Side-chain variants of a minibinder against a bacterial OB-fold protein

The surface this binder covers is a stretch of beta strands and neighbouring loops on a bacterial OB-fold nucleic acid binding domain-containing protein. It mixes threonines and hydrophobic side chains with several charged groups. The 66-residue minibinder meets it with an N-terminal loop and its first and third helices. All structures and binding outcomes here come from computed models of the complex and assessments of their interfaces, with nothing measured.

Target sequence: MISFFKTTTLLLTFSLTSFTNNAFSHHAFAAEFDRDKPISFTGTVTEMKWANPHAWIYVDVENSNGEIINWALETRAANNLIRLGWRPGDLPVGTILQIQGWQARNNTPTASLSAATLPDGRPLFSNSPN

Starting binder: PEFLEEMSPEEMIRLYRVMAKFLGRKYKKAKKKGKTVKEFFGQFSPEQLRNFALVFREYREMKANQ

Here is the predicted structure of the unmutated complex.
Amino acid sequence: MISFFKTTTLLLTFSLTSFTNNAFSHHAFAAEFDRDKPISFTGTVTEMKWANPHAWIYVDVENSNGEIINWALETRAANNLIRLGWRPGDLPVGTILQIQGWQARNNTPTASLSAATLPDGRPLFSNSPN
Amino acid sequence: PEFLEEMSPEEMIRLYRVMAKFLGRKYKKAKKKGKTVKEFFGQFSPEQLRNFALVFREYREMKANQ
């Protein structure tokens, strides 16, 4: 009698945990990028998040409907950028960038950054900031 | 600046709108904090200010030629 109760309680708890883990894994999978969905646009930097395993650049871009959309661009890890000589503040808010990459499979305004170009023609993150 | 000079009129209009929205939002925040116009523009680097001015000039010249 008591043994059945303990076994049933453990199975219910395990099932609930498994369900929530599946939901979390599904959200992480949705961040994958699609090489069949190339993006190319020019925008203005609104934020940069210095994180590992990836840093993120946020840019405002006008779409073909005239709407201004904030795009989240995944780039190299913050530690990699620091090794190249970049520091927080080296990509200030308001920077104009020409951007290329691939959109996320979930069709959100999220992309993997393949290239970014500064207004003077220098590629972003290919060399030190100076 | 290479790509700004090579942009089509349509691309420049889109960039101008994005930049104007960005500056407008930041100015509204600065004004609520009691910042002057000089203090507001003082937060940007000389390079940023040059790029803003260039986009404004290019946009105005395109409109003047229409």
């Amino acid at each position: 009698m008591i043994s059945f109760f303990k076994t049933t309680t453990l199975l219910l708890t395990f099932s609930l945990t498994s369900f929530t883990n599946n939901a979390f894994s599904h959200h992480a999978f949705a961040a994958e990028f699609d090489r069949d969905k190339p993006i190319s646009f020019t925008g203005t930097v609104t934020e940069m998040k210095w994180a590992n395993p990836h840093a993120w650049i946020y840019v405002d871009v006008e779409n073909s409907n005239g709407e201004i959309i904030n795009w989240a661009l995944e780039t190299r890890a913050a530690n990699n950028l620091i090794r190249l000589g970049w520091r927080p503040g080296d990509l200030p808010v308001g920077t104009i960038l020409q951007i290329q990459g691939w959109q996320a499979r979930n069709n959100t305004p999220t992309a993997s950054l393949s290239a970014a170009t500064l207004p003077d023609g220098r590629p972003l993150f290919s060399n030190s900031p100076n | 600046p290479e790509f700004l000079e090579e942009m089509s009129p349509e691309e420049m209009i889109r960039l101008y709108r994005v930049m104007a929205k960005f500056l407008g939002r930041k100015y509204k925040k600065a004004k609520k904090k009691g910042k002057t116009v000089k203090e507001f523009f003082g937060q940007f680097s000389p390079e940023q200010l040059r790029n803003f001015a260039l986009v404004f000039r290019e946009y105005r010249e395109m409109k003047a030629n229409q």

In the starting model, the binder's loop lies against target Pro119 and Thr42, helix 1 crosses the strands near target Ile96, Thr44 and Glu62, and helix 3 reaches target Val93, Gly94 and Pro119. Each candidate adds mutations to the current lead, meaning the best binder so far.

The first candidate changes methionine 19 to leucine and is predicted to improve binding greatly. Both side chains sit on helix 1 and only graze target Thr44 and Ile96, so the contacts do not explain the gain. Leucine is less flexible and may settle the helix better. This candidate becomes the current lead.

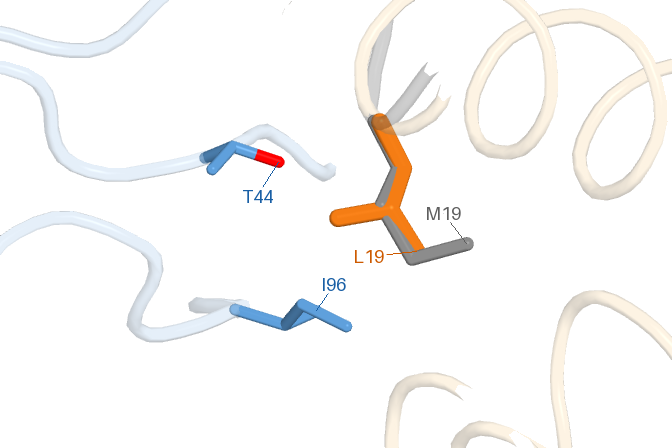
Methionine 19 to leucine beside target Thr44 and Ile96, with the old side chain gray, the new one orange and target residues blue. Dashes in these pictures mark polar contacts in a single prediction; the text counts only contacts that most of the models share.

Mutating valine 18 to isoleucine scores far below the current lead. Val18, on helix 1, nestles against target Asp60, Val61, Glu62 and Ile68, whereas the isoleucine variant cannot be placed reliably on the target. Lengthening one arm of a beta-branched side chain may give an awkward shape for this spot. Valine stays.

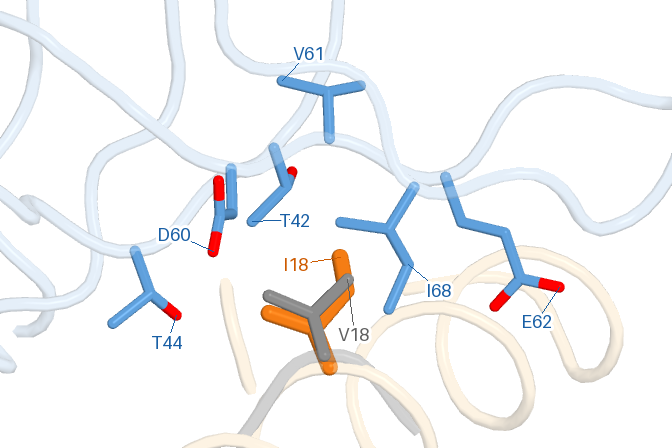
Valine 18 to isoleucine, with target Thr42, Thr44, Asp60, Val61, Glu62 and Ile68.

Changing lysine 21 to leucine is predicted to impair binding severely. Either residue touches target Ile68 from helix 1, but the binder shifts on the target. Lysine may suit the acidic surroundings, although the preserved contact leaves the cause unclear. The mutation is dropped.

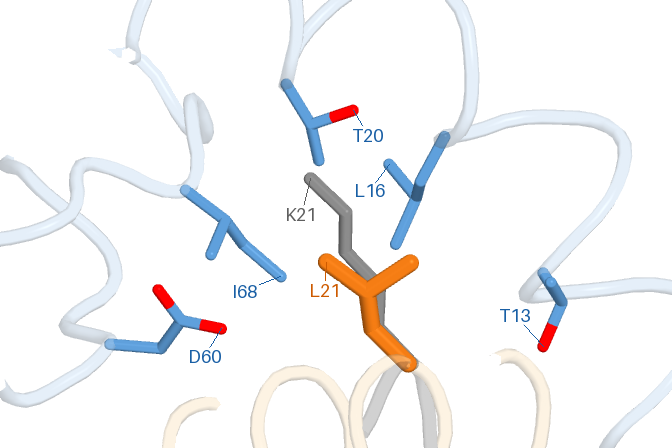
Lysine 21 to leucine, with the earlier binder overlaid on the new pose and target Thr13, Leu16, Thr20, Asp60 and Ile68 drawn.

The candidate with methionine 62 to isoleucine, in helix 3, scores above the current lead. Neither residue keeps a consistent contact with the target, so the benefit is presumably indirect, perhaps through the binder's own packing. Ile62 is carried forward with Leu19.

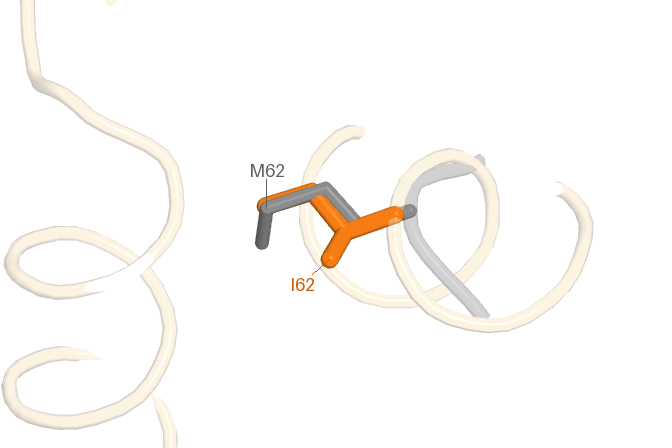
Methionine 62 to isoleucine in the binder, with no target residue near enough to draw.

Combining leucine 4 to phenylalanine with arginine 17 to leucine brings a large predicted loss of binding. In the current lead, the loop's Leu4 rests on target Pro119, and Arg17 on helix 1 forms a salt bridge with target Glu62. The variant has no dependable bound arrangement. Losing the charge pair and crowding the loop are both plausible causes, and this candidate cannot separate them. Neither mutation is kept.

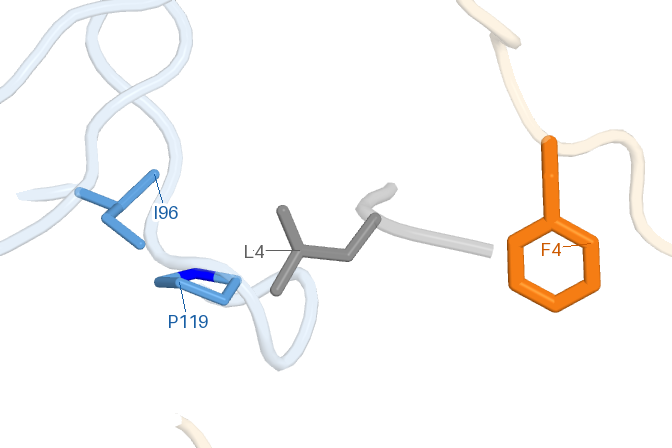
Leucine 4 to phenylalanine, overlaid on the earlier pose beside target Ile96 and Pro119.

With methionine 7 to asparagine, the design falls far below the current lead. Met7, in the N-terminal loop, lies against target Thr42, which asparagine hardly reaches. The longer, nonpolar side chain probably covers the threonine's methyl group in a way a short amide cannot. Met7 remains.

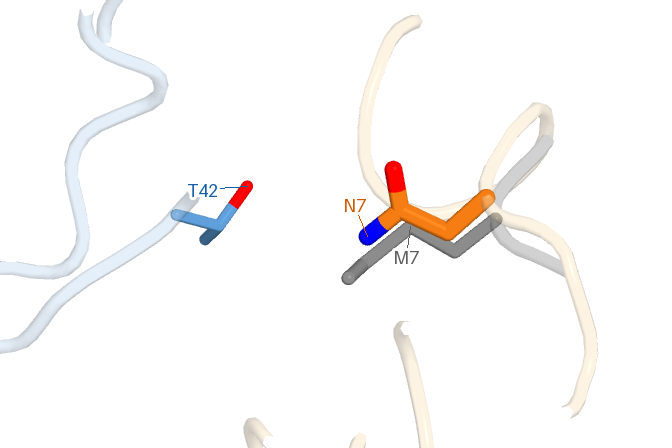
Methionine 7 to asparagine beside target Thr42.

Mutating phenylalanine 3 to leucine is expected to impair binding greatly. The ring of Phe3 spans target Thr42, Ile96, Leu97, Gln98, Thr117, Leu118 and Pro119. Leucine keeps the backbone hydrogen bond to Pro119 but touches only Gln98 and Pro119. The binder also moves, and its Leu4 comes off that proline. This suggests that the broad aromatic ring anchors the loop, and Phe3 is retained.

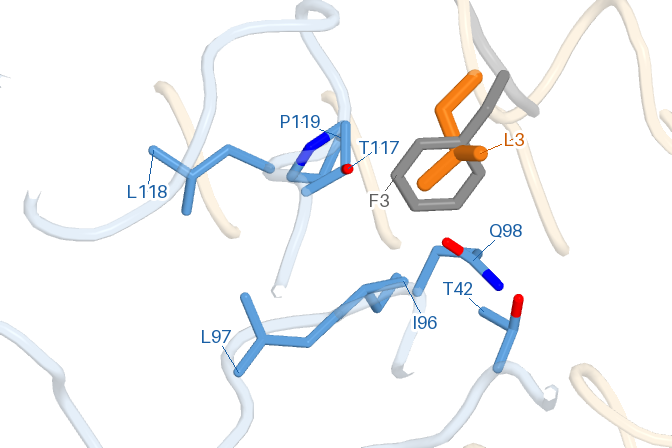
Phenylalanine 3 to leucine among target Thr42, Ile96, Leu97, Gln98, Thr117, Leu118 and Pro119.

A charge reversal in helix 3, glutamate 47 to arginine, scores below the current lead. Glu47 sits near the similarly negative target Asp120, but arginine ends up near the positive target Arg122. Because this target loop carries both charges, the reversal appears to trade one repulsion for another. Glutamate stays.

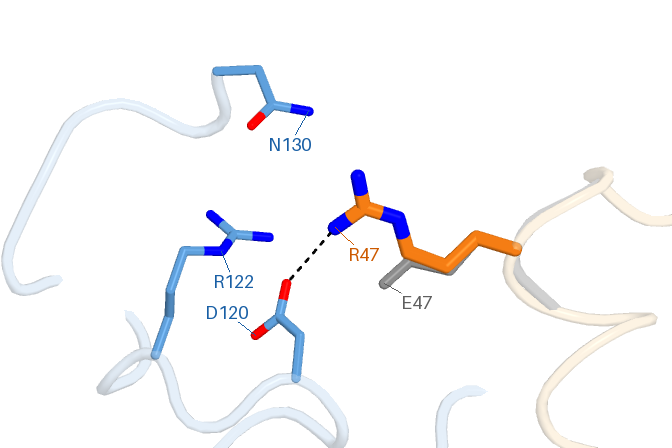
Glutamate 47 to arginine, with target Asp120, Arg122 and Asn130.

The next candidate pairs glutamate 2 to threonine with lysine 26 to glutamine and is predicted to improve binding. The loop's Glu2 lies against target Asp120, while Thr2 rests on target Pro119. Position 26, on helix 1, has no lasting target contact in either form. Removing an acid from beside an aspartate is a reasonable explanation, but neither mutation is tested alone. Both join the current lead.

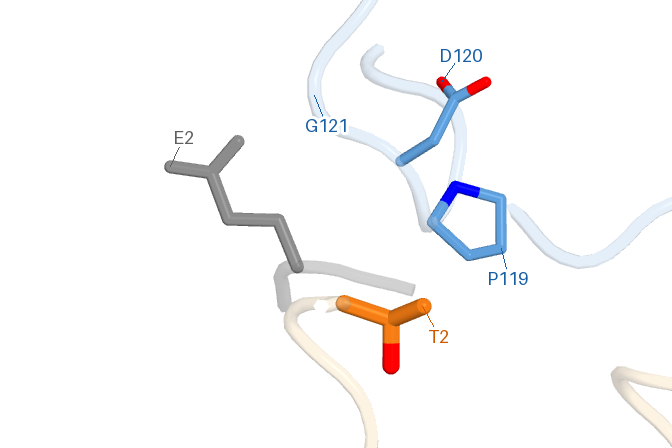
Glutamate 2 to threonine beside target Pro119, Asp120 and Gly121.

Changing leucine 4 to glycine puts the design far below the current lead. The leucine's contact with target Pro119 disappears, and its neighbours suffer too: binder Thr2 leaves Pro119, and binder Phe3 loses target Thr42 and Gln98. Glycine removes the side chain and frees the backbone, which probably loosens the whole loop. Leu4 is kept.

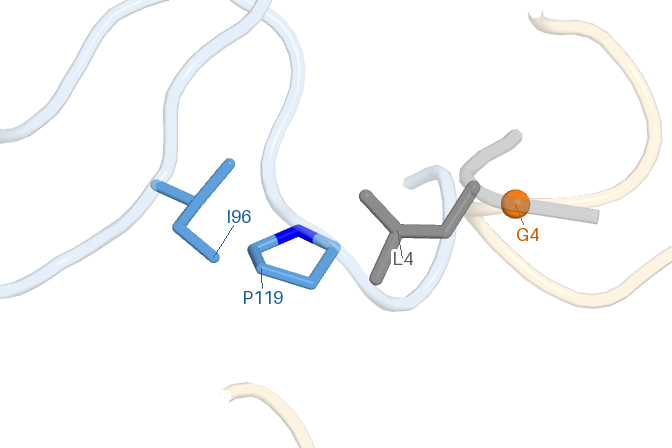
Leucine 4 to glycine, with target Ile96 and Pro119.

Mutating valine 18 to tyrosine leaves predicted binding about unchanged. Tyrosine still meets target Asp60 and Ile68, exchanges Val61 for Thr44, and makes a hydrogen bond to Asp60 and a backbone hydrogen bond with Glu62. Binder Arg14 reaches target Asn63, and binder Lys21 gains a salt bridge with Glu62. However, binder Phe3 loses target Thr42, and binder Leu15 loses target Gly43 and Ile96. The gains and losses seem to cancel, so valine stays. Since a large ring is tolerated, size alone cannot explain the isoleucine result.

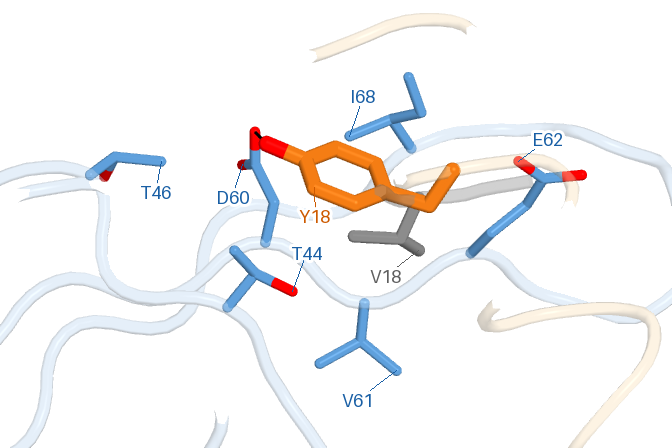
Valine 18 to tyrosine among target Thr44, Thr46, Asp60, Val61, Glu62 and Ile68.

Together, arginine 17 to isoleucine and asparagine 51 to tyrosine score far below the current lead. Ile17 touches target Glu62 but cannot form the salt bridge, while Tyr51 on helix 3 meets target Pro119 as asparagine does. The binder repositions, separating its Leu4 from target Pro119 and its Leu15 from target Gly43, and breaking the current lead's salt bridge between Glu47 and target Arg122. Both candidates lacking Arg17 fare badly, though each has a second mutation that could be responsible. The pair is discarded.

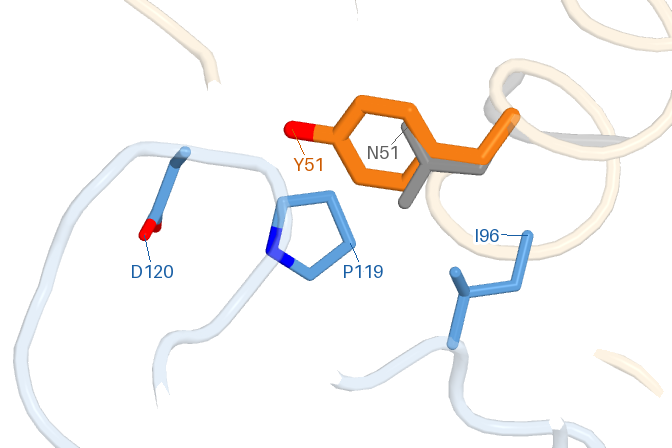
Asparagine 51 to tyrosine, with target Ile96, Pro119 and Asp120.

Changing threonine 2 to phenylalanine is predicted to impair binding. The ring keeps the contact with target Pro119 and adds Asp120, but binder Phe3 loses its backbone hydrogen bond to Pro119. The extra bulk may pull the loop's backbone out of line, costing more than the added contact provides. Thr2 remains.

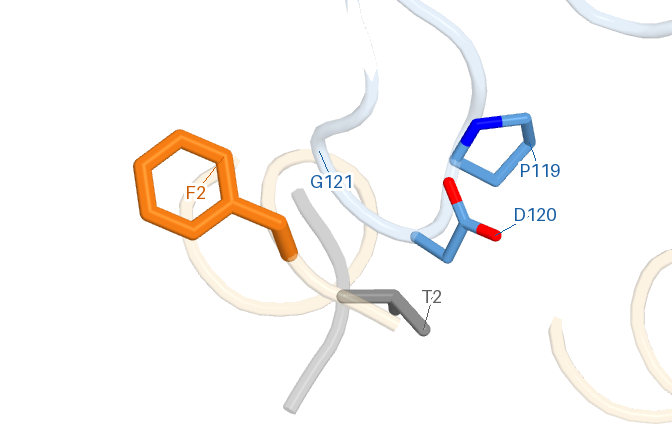
Threonine 2 to phenylalanine beside target Pro119, Asp120 and Gly121.

A candidate carrying lysine 21 to isoleucine and phenylalanine 22 to valine, both on helix 1, scores about level with the current lead. Ile21 only brushes target Ile68. Val22 keeps target Thr44 but swaps Val93 and Gly94 for Thr46 and Asp60. Binder Gln26 now touches target Val93, and binder Gln48 hydrogen bonds to target Thr95, while binder Phe3, Leu15 and Arg17 lose packing against target Thr42, Gly43 and Glu62, respectively. The interface seems to rearrange without net benefit, so the current lead stands. Lys21 is evidently replaceable in this combination.

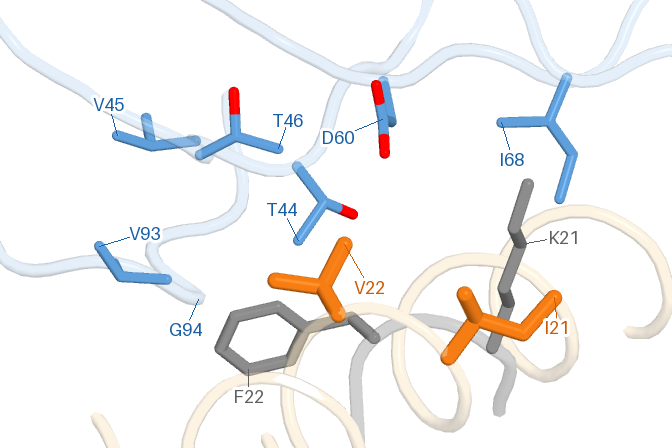
Lysine 21 to isoleucine and phenylalanine 22 to valine, with target Thr44, Thr46, Asp60, Ile68, Val93 and Gly94.

Mutating leucine 15 to arginine sharply impairs predicted binding. From helix 1, Leu15 covers target Thr42, Gly43 and Ile96. Arginine keeps Thr42 and Ile96 and hydrogen bonds to the Thr42 backbone, and binder Leu4 also reaches Ile96. The likely problem is a charge placed in a largely nonpolar patch, where the hydrogen bond may not repay the cost of shedding water. Leucine is retained.

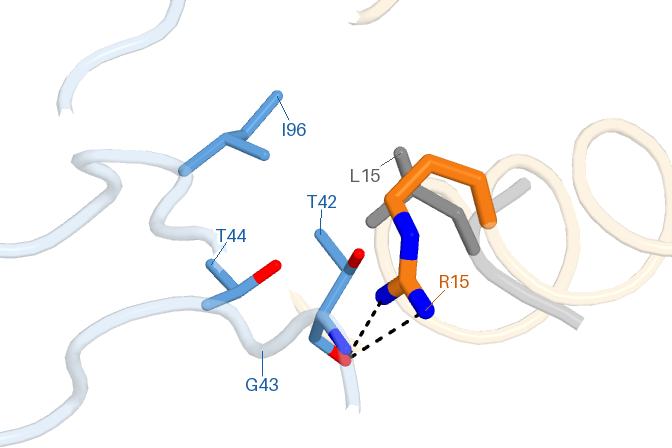
Leucine 15 to arginine, with target Thr42, Gly43, Thr44 and Ile96.

The candidate with leucine 19 to tyrosine scores far below the current lead. Leu19 just skims target Thr44, whereas tyrosine presses against Thr44, Gly94 and Ile96. Binder Leu4 gains target Ile96, but binder Leu15 loses target Gly43. A bulky ring with a polar tip may disturb how helix 1 sits, even while touching more of the target. Leu19 stays.

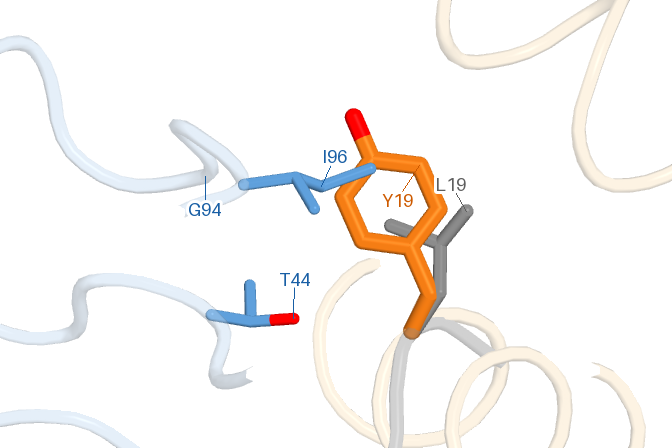
Leucine 19 to tyrosine beside target Thr44, Gly94 and Ile96.

Pairing phenylalanine 3 to glutamate with leucine 4 to valine is predicted to impair binding heavily. Of the ring's many contacts, Glu3 keeps only target Thr117, along with the backbone hydrogen bond to target Pro119. Val4 scarcely reaches that proline, and binder Thr2 loses it. A carboxylate is probably a poor substitute for the aromatic anchor, though the shorter valine may contribute too. Neither mutation is adopted.

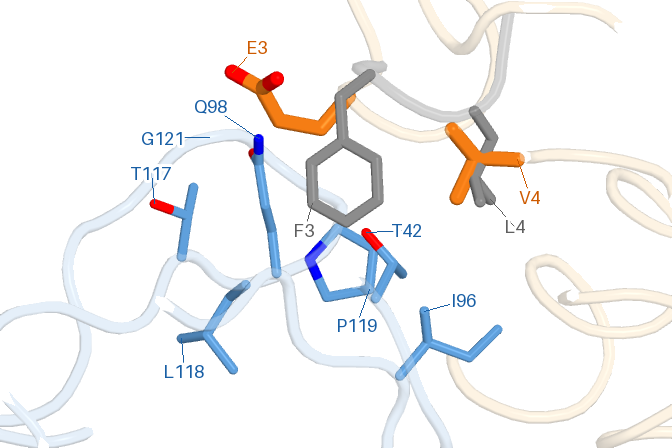
Phenylalanine 3 to glutamate and leucine 4 to valine, with target Thr42, Ile96, Gln98, Thr117, Leu118 and Pro119.

The best design overall carries glutamate 2 to threonine, methionine 19 to leucine, lysine 26 to glutamine and methionine 62 to isoleucine. It scores far above the starting binder, and its interface is predicted with confidence.

Final binder: PTFLEEMSPEEMIRLYRVLAKFLGRQYKKAKKKGKTVKEFFGQFSPEQLRNFALVFREYREIKANQ

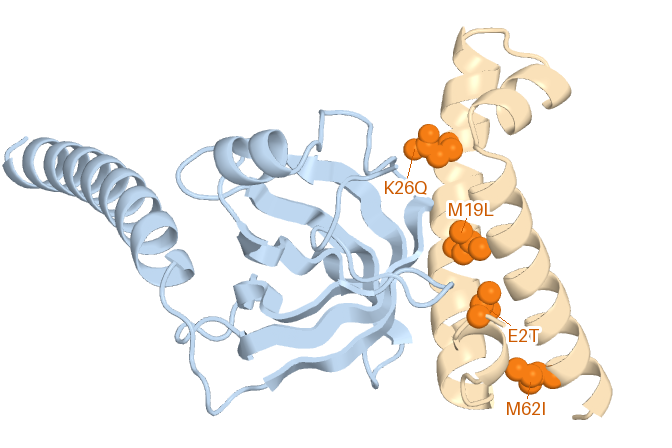
The final complex, with the target pale blue, the binder pale orange and side chains that differ from the start shown as orange spheres.

Against this target, the predictions favor a hydrophobic N-terminal loop, with the aromatic Phe3 spread between target Ile96 and Pro119, Leu4 on that proline and Met7 on target Thr42. A small, neutral threonine is favored at binder position 2, although its gain comes jointly with Gln26. On helix 1 they favor nonpolar Leu15 over target Ile96, leucine at 19, and valine at 18, where tyrosine does about as well. Away from the interface, isoleucine is preferred at binder position 62. The best model also pairs binder Arg17, Arg25 and Glu47 with target Glu62, Asp60 and Arg122, respectively, though the worth of each salt bridge is not isolated.

The predictions disfavor shrinking the loop's hydrophobic side chains or making them polar, as well as phenylalanine at binder position 2, arginine at 15 or 47, isoleucine at 18, tyrosine at 19 and leucine at 21. In these models, preserving the fit of the loop and helix 1 appears to matter more than adding contacts.